The target was the molecular chaperone Tir from Achromobacter ruhlandii.

Target sequence: MTQTRMDLHRWLEEIGGEFGWSPVLTEAGDCAFQVDEGVDLLVESHPLIDKHLALTATLGAADQDMPSRMLLACLGLNATFQVDGKFSIGYRPTAKCLTLHSRFAPEAADWNAEAFVLALTHFSLVAAQIAHGLKTGEMYAFGGAASDAQVDAPVAPAAPNYA

Starting binder sequence: MRRRRFRFRNRNDLDLFLKFARVLVSLSLKRGRSAETIEALLIEMVERYYKPVIIFKGGDGYIYYEFPDEIDDVLELFREYLGIRPRR

Predicted complex (target, then binder):
């Protein structure tokens, strides 16, 4: 049992206590749980790289019924995520579902429970927002010149380039 | 120019955020963090939430938000909901 898996197990037990879950870490060093209705999270320790966790969230079914515009919206989100390098949307063919992916691999000083919760919170909220948009059909493709709402928001600190 | 208002897109986002904020406070208290440190972590959690998550709705693709002018407004929201008591 690596120290990374022991740390993850301890953190998940503490988090689960506050959410009312009882997360179970497998021998493979992964744990699955639901952070919100319809948003399933998988946290995995990397088998070879210390202090490297993979976060995966199930976003929703993506069978042949899914409109192409929704898939284009997901690809557009991926392009935006590449600017920050934090998240990606994938497709799991065997489950026919879209997924969100991230990594928690901070500098050693940030390998702690609080930093993990901050990362997990952000990941969970983004996943919930995308899952909601997929369910309601409220996501639209990037790159449609349909940004008729103006984008002259004031400059946000540390914000990515405005579009 | 830091005139931003704290705003959630919907109730589900707020509810999930508050669950994680409670987790963060609980973990920090168990580790003996000061109230000042816990407040700083909550502010960082808010700032991470308000980094642009671009979800197109109606065609603009941006979530507009404002932070409060003062940190106390943000902390007051969390204290009231989370039951954190400031020192006397």
């Amino acid at each position: 049992m690596t120290q990374t898996r022991m740390d993850l197990h301890r953190w998940l037990e503490e988090i689960g206590g506050e959410f009312g879950w009882s997360p179970v870490l497998t021998e493979a060093g992964d744990c699955a749980f639901q952070v919100d209705e319809g948003v399933d999270l998988l946290v995995e320790s990397h088998p070879l790289i210390d202090k490297h966790l993979a976060l995966t969230a199930t976003l929703g079914a993506a069978d042949q019924d899914m409109p192409s515009r929704m898939l284009l919206a997901c690809l557009g989100l991926n392009a935006t995520f590449q600017v920050d390098g934090k998240f990606s949307i994938g497709y799991r063919p065997t489950a026919k579902c879209l997924t969100l992916h991230s990594r928690f691999a901070p500098e050693a000083a940030d390998w702690n429970a609080e930093a993990f919760v901050l990362a997990l919170t952000h990941f969970s909220l983004v996943a919930a927002q995308i899952a909601h948009g997929l369910k309601t059909g409220e996501m639209y493709a990037f790159g449609g010149a349909a940004s008729d709402a103006q984008v002259d928001a004031p400059v946000a600190p540390a914000a990515p380039n405005y579009a | 120019m830091r005139r931003r208002r704290f705003r959630f897109r919907n109730r589900n986002d707020l509810d999930l955020f508050l669950k994680f904020a409670r987790v963060l406070v609980s973990l920090s208290l168990k580790r003996g963090r000061s109230a000042e440190t816990i407040e700083a972590l909550l502010i960082e959690m808010v700032e991470r939430y308000y980094k642009p998550v671009i979800i197109f709705k109606g065609g603009d693709g941006y979530i507009y938000y404002e932070f409060p002018d003062e940190i106390d407004d943000v902390l007051e929201l969390f204290r009231e909901y989370l039951g954190i008591r400031p020192r006397r």

All structures and binding effects described here were computed, and only experiments could confirm them.

## Trial 1: V23A and L27I

The binder changes V23A and L27I, both in helix 1, together ranked better than the starting design. V23 had packed against target I15, E18, F19 and V117, whereas the smaller alanine kept only E18. Isoleucine at 27 held on to target E14 but lost V117. The binder shifted, so the reshaped helix face may have seated more comfortably, although neither change could be credited alone. This design became the incumbent.

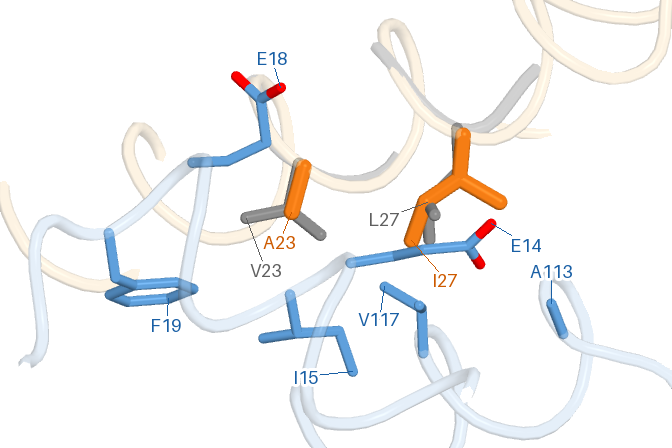
V23A and L27I beside target E14, I15, E18, F19 and V117, with old side chains in gray, new ones in orange and target residues in blue. The close-ups each come from a single predicted structure, whose polar contacts are dashed; some don't hold up in repeat predictions, and the text doesn't count them.

## Trial 2: R5I

With R5I, the design ranked level with the incumbent. The arginine, in the binder's first strand, had no stable partner on the target. Isoleucine lay against target D152, but a hydrocarbon offers little to a carboxylate, which may be why the contact brought no gain. The change was dropped.

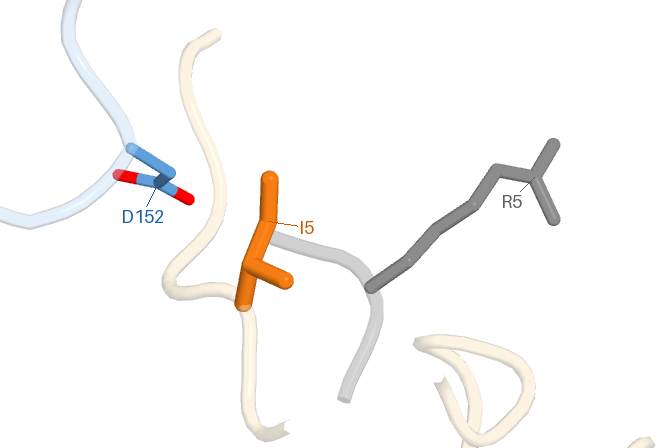
R5I near target D152, with the old binder superimposed on the new pose.

## Trial 3: I55Y and F56W

Combining I55Y and F56W left the prediction essentially unchanged. Neither isoleucine nor tyrosine at binder position 55, in helix 2, engaged the target consistently. In the following loop, F56 had grazed target G143, and tryptophan only brushed Q150 and V151. The larger rings apparently found no pocket to fill, and the incumbent stayed.

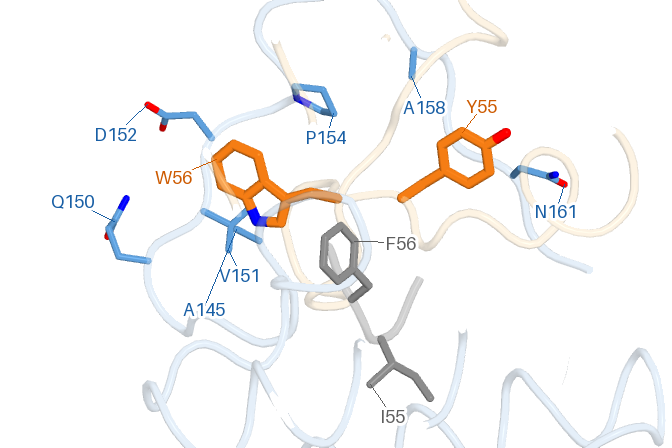
I55Y and F56W near target Q150, V151 and D152, with the old binder superimposed on the new pose.

## Trial 4: L41F

L41F came out neither ahead nor behind in the prediction. Leucine and phenylalanine at this helix 2 position both packed against target E114. The site seemed to have room for a ring without rewarding it, so leucine was retained.

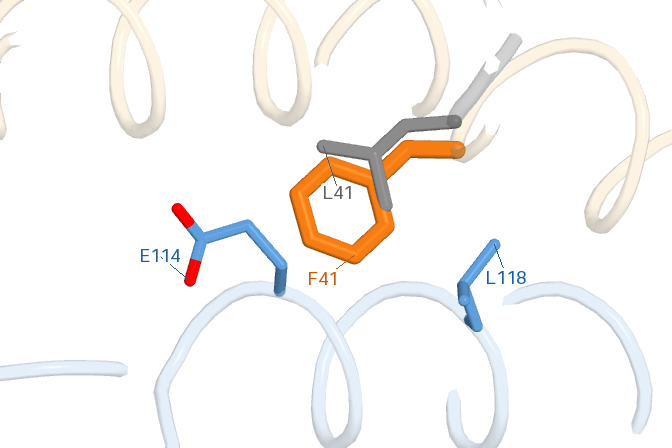
L41F beside target E114 and L118.

## Trial 5: I27V

The design carrying I27V ranked about the same as the incumbent. The shorter side chain traded target E14 for A113 and E114, while binder K30 took up packing against E14. Binder D13 also came near the like-charged target D36. These gains and losses may have offset one another, and isoleucine remained.

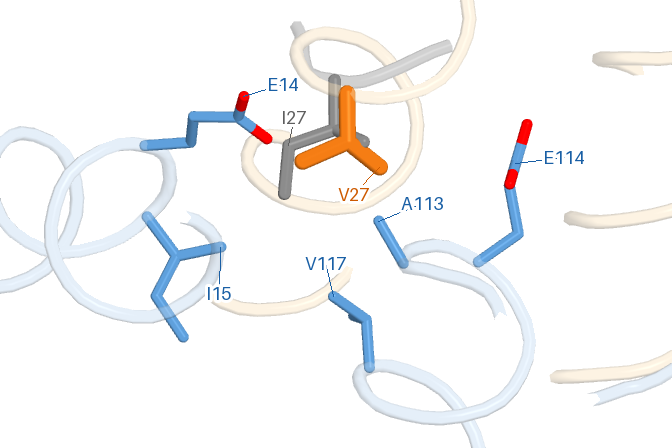
I27V among target E14, I15, A113, E114 and V117.

## Trial 6: F20S

F20S made the design far less likely to bind, by the model. From helix 1, the phenylalanine had reached target F19, L120, T121 and S124. Serine touched only T121, to which it formed a hydrogen bond. That bond, and new contacts elsewhere in the shifted pose, probably could not replace the burial of a large hydrophobic ring. The incumbent kept F20.

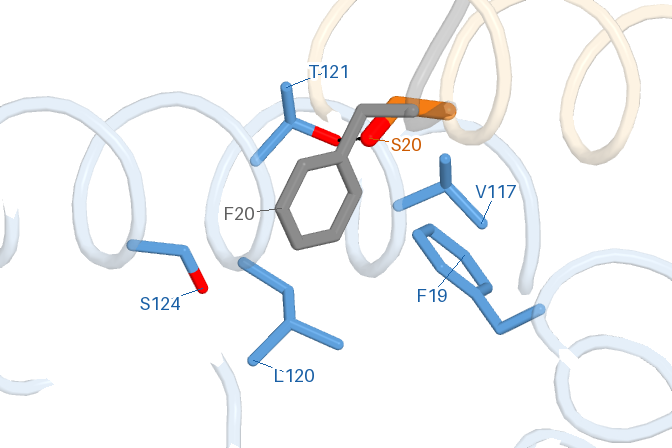
F20S facing target F19, L120, T121 and S124.

## Trial 7: R33Y

R33Y was expected to hurt binding. The arginine, in the loop between the binder's first two helices, had formed a salt bridge with target E114. Tyrosine hydrogen-bonded to that glutamate and packed against it, but carried no positive charge. Loss of the charge pairing was the likely cost, and the change was rejected.

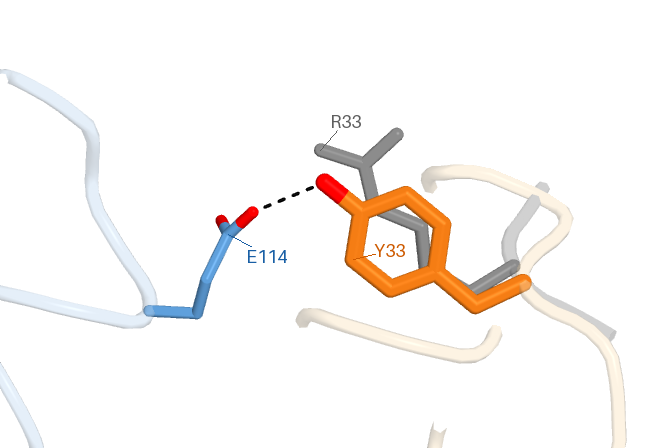
R33Y beside target E114.

## Trial 8: I55T and Y62E

Together, I55T and Y62E made no appreciable difference by the score. Threonine at binder position 55 skimmed target Y140 and F142, where isoleucine had lacked a regular contact. Loop position 62 had no lasting contact as either tyrosine or glutamate. Both sites seemed peripheral in this pose, and neither change was kept.

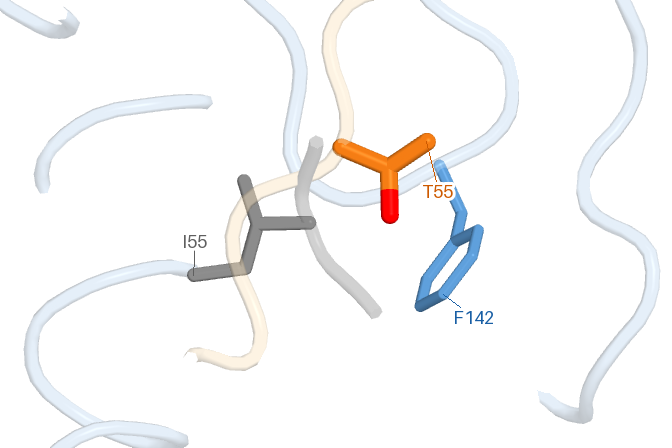
I55T near target F142, with the old binder superimposed on the new pose.

## Trial 9: L16M and I27V

The pairing of L16M with I27V tied with the incumbent. In helix 1, the flexible methionine preserved leucine's contacts with target S124 and L125 but exchanged F19 and V35 for D36. Valine again moved from target E14 to A113 and E114. Since I27V alone had been neutral, methionine appeared tolerable too, but the incumbent was unchanged.

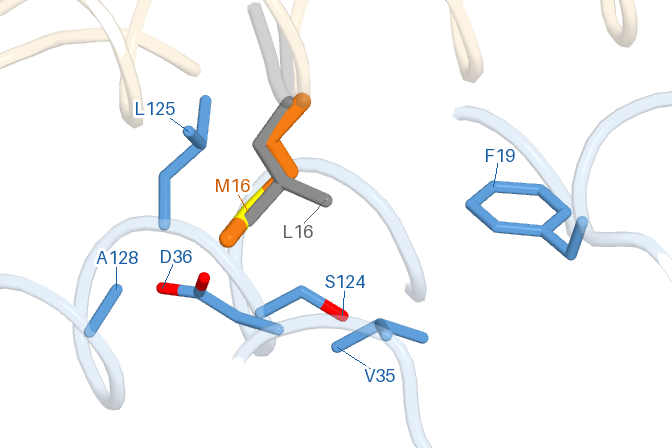
L16M among target F19, V35, D36, S124 and L125.

## Trial 10: N12R and P52V

N12R with P52V came out ahead in the prediction. In helix 1, N12 had hydrogen-bonded to target D36, whereas the longer arginine bonded to H132 and packed against it. In helix 2, P52 had rested on target H122, and valine met the hydrophobic V126 instead. Removing proline may also have steadied the helix. Either change or both could have supplied the gain, and both entered the new incumbent.

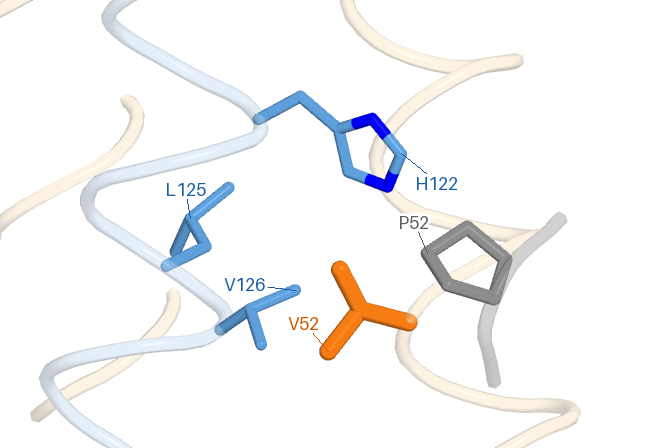
P52V beside target H122, L125 and V126.

## Trial 11: L41V

L41V ranked far worse than the incumbent. Leucine had packed against target E114, but with valine the model could not place the binder reliably, leaving no new contacts to interpret. Valine is shorter and less suited to a helix than leucine or the tolerated phenylalanine, so lost reach or a weakened helix 2 was a possible cause. Leucine stayed.

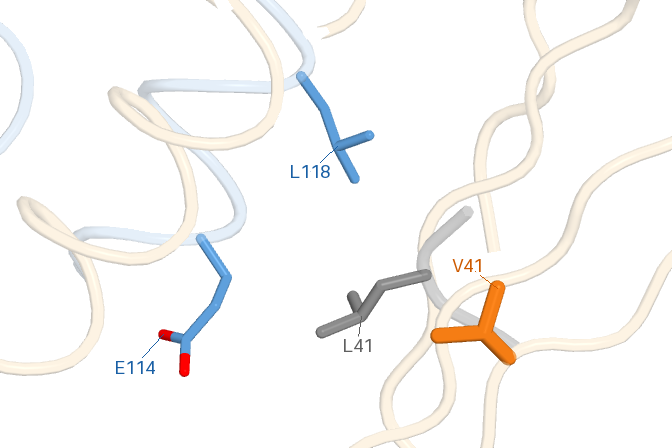
L41V near target E114 and L118, with the variant superimposed on the earlier design's pose.

## Trial 12: L24I and R48F

The design with L24I and R48F was greatly inferior by the score. In the incumbent, L24 of helix 1 packed against target E114 and V117, and R48 of helix 2 against L118 and H122. The variant yielded no trustworthy binding arrangement, so contacts could not explain the decline or assign it to either change. Both were discarded.

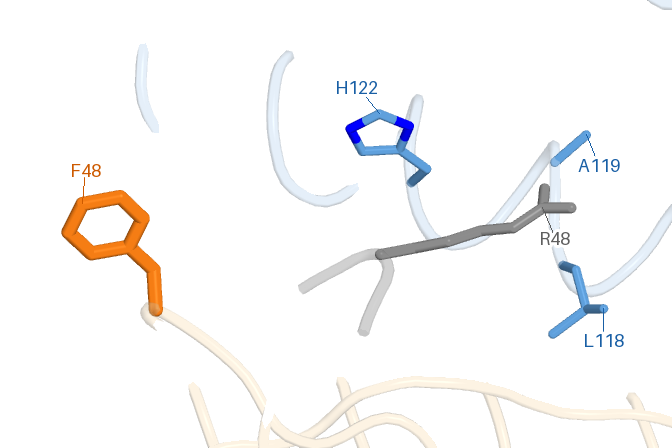
R48F near target L118, A119 and H122, with the variant superimposed on the earlier design's pose.

## Trial 13: L24I and R33K

L24I combined with R33K came out behind in the prediction. Isoleucine kept target E114 and V117 and added L118, while lysine preserved the salt bridge to E114. Elsewhere binder I27 gained contacts and L16 lost target F19. The contacts gave no clear explanation, though isoleucine's branching near the backbone or lysine's smaller charged group might have fitted less well. The incumbent stood.

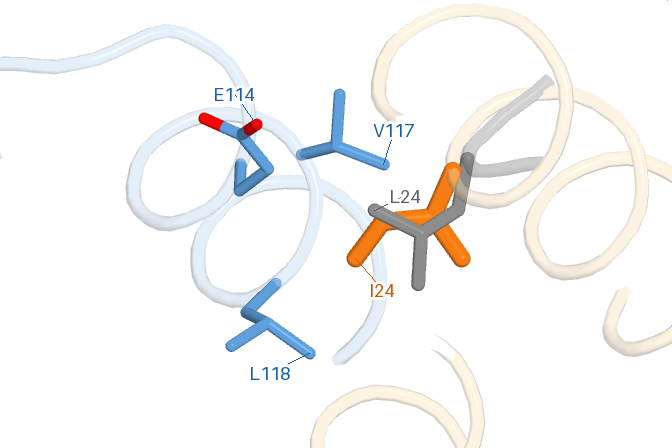
L24I against target E114, V117 and L118.

## Trial 14: L24Q and L41F

With L24Q and L41F, the design was less likely to bind, by the model. Glutamine maintained leucine's packing on target E114 and V117 and added a hydrogen bond to the E114 backbone. Phenylalanine touched target L118 as well as E114. L41F had been neutral in an earlier incumbent, so suspicion fell on placing a polar amide against hydrophobic V117. Neither change was carried forward.

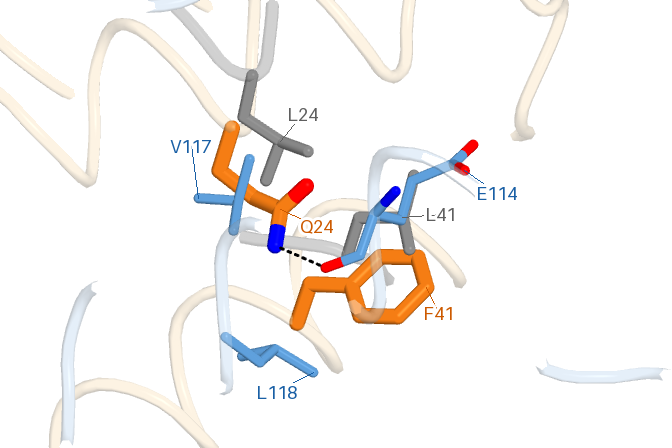
L24Q and L41F beside target E114, V117 and L118.

## Trial 15: M45L and I55T

M45L and I55T, both in helix 2, together ranked on a par with the incumbent. Leucine reproduced methionine's packing against target L118 and T121. I55 by then rested on target F81, whereas threonine made only glancing contact with L77, T80 and F81. The hydrophobic swap seemed acceptable and the loosened contact of little consequence, but the pair was not adopted.

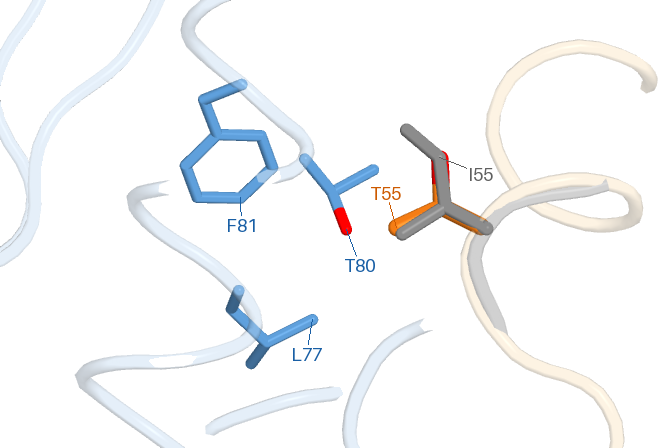
I55T near target L77, T80 and F81, with the old binder superimposed on the new pose.

## Trial 16: F20A

F20A was expected to hurt binding severely. Alanine still touched target F19 and T121 but no longer reached L120 or S124, and binder R22 lost a salt bridge to target E18. With both a small polar and a small nonpolar replacement faring badly, the bulk of the ring appeared to be what mattered. F20 was retained.

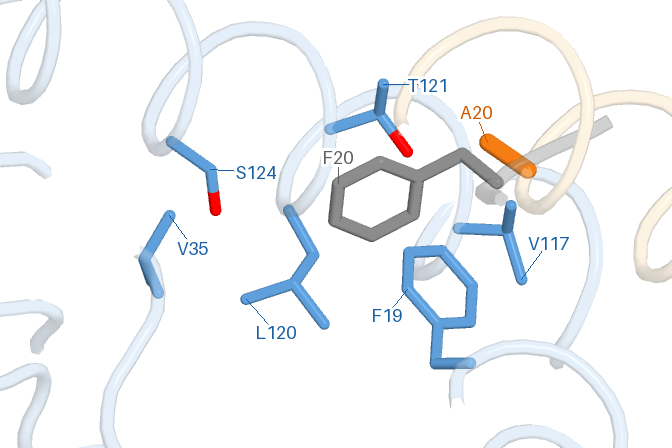
F20A facing target F19, L120, T121 and S124.

## Trial 17: D13N and R33Y

D13N together with R33Y was inferior by the score. In helix 1, D13 had lightly touched target L125 and Q129, while asparagine packed against L125. Tyrosine again replaced the salt bridge to target E114 with a hydrogen bond and packing. R33Y had ranked worse alone and could have accounted for the decline, leaving the effect of D13N uncertain. Both changes were set aside.

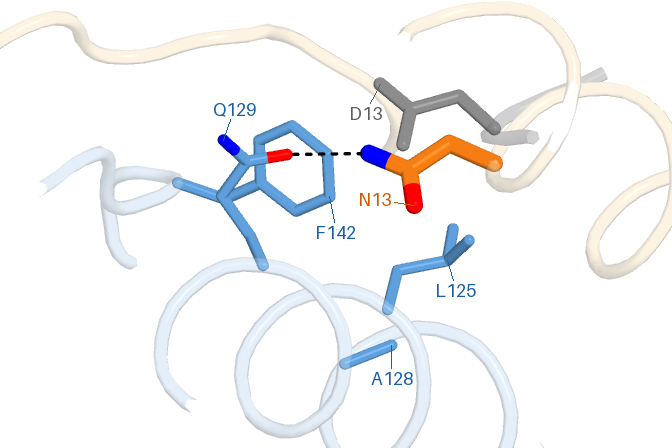
D13N near target L125 and Q129.

## Trial 18: R48I

R48I made the design more likely to bind, by the model. Like arginine, isoleucine packed against target L118 and H122, but it did so without bringing a charge to a largely nonpolar surface, which plausibly explained the gain. As the pose shifted, binder S26 gained packing on target E18, while L16 lost F19 and S124. The change was kept.

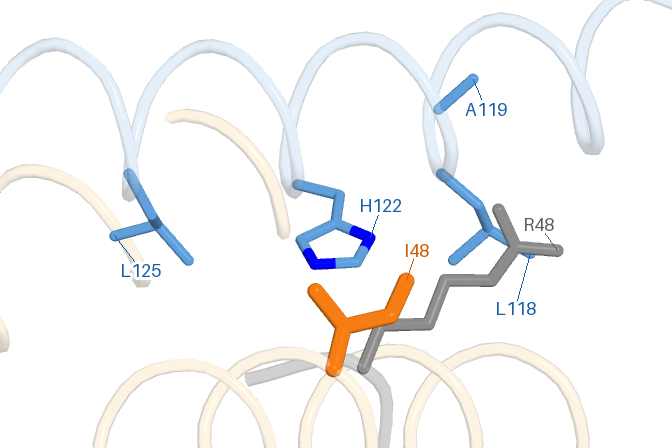
R48I beside target L118, A119, H122 and L125.

## The final design

The best design carried N12R, V23A, L27I, R48I and P52V. It ranked far better than the starting design, and its interface was predicted with confidence.

Final binder sequence: MRRRRFRFRNRRDLDLFLKFARALVSISLKRGRSAETIEALLIEMVEIYYKVVIIFKGGDGYIYYEFPDEIDDVLELFREYLGIRPRR

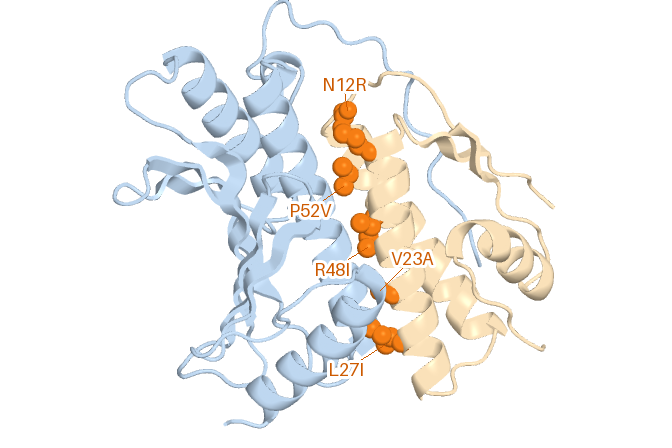
The whole final complex, with the target in pale blue, the binder in pale orange and the side chains that differ from the start as orange spheres.

The predictions favored two binder helices covering the target helix from E114 to Q129, with helix 1 also meeting E14 to F19. The clearest preference was for a large hydrophobic side chain at binder position 20, where phenylalanine lay against target F19, L120, T121 and S124. Around it, the model favored leucine at 24 beside target V117, leucine or phenylalanine at 41 beside E114, and isoleucine over arginine at 48 beside L118 and H122. Positions 16 and 45 appeared to accept leucine or methionine.

At the polar rim, the predictions favored binder R33 paired with target E114. A23 with I27, and R12 with V52, were supported only as pairs. Small residues at 20, valine at 41 and tyrosine at 33 were the clearest choices to avoid, and every design that replaced L24 also ranked worse. Extra hydrogen bonds did not make up for lost hydrophobic bulk or charge pairing in the prediction.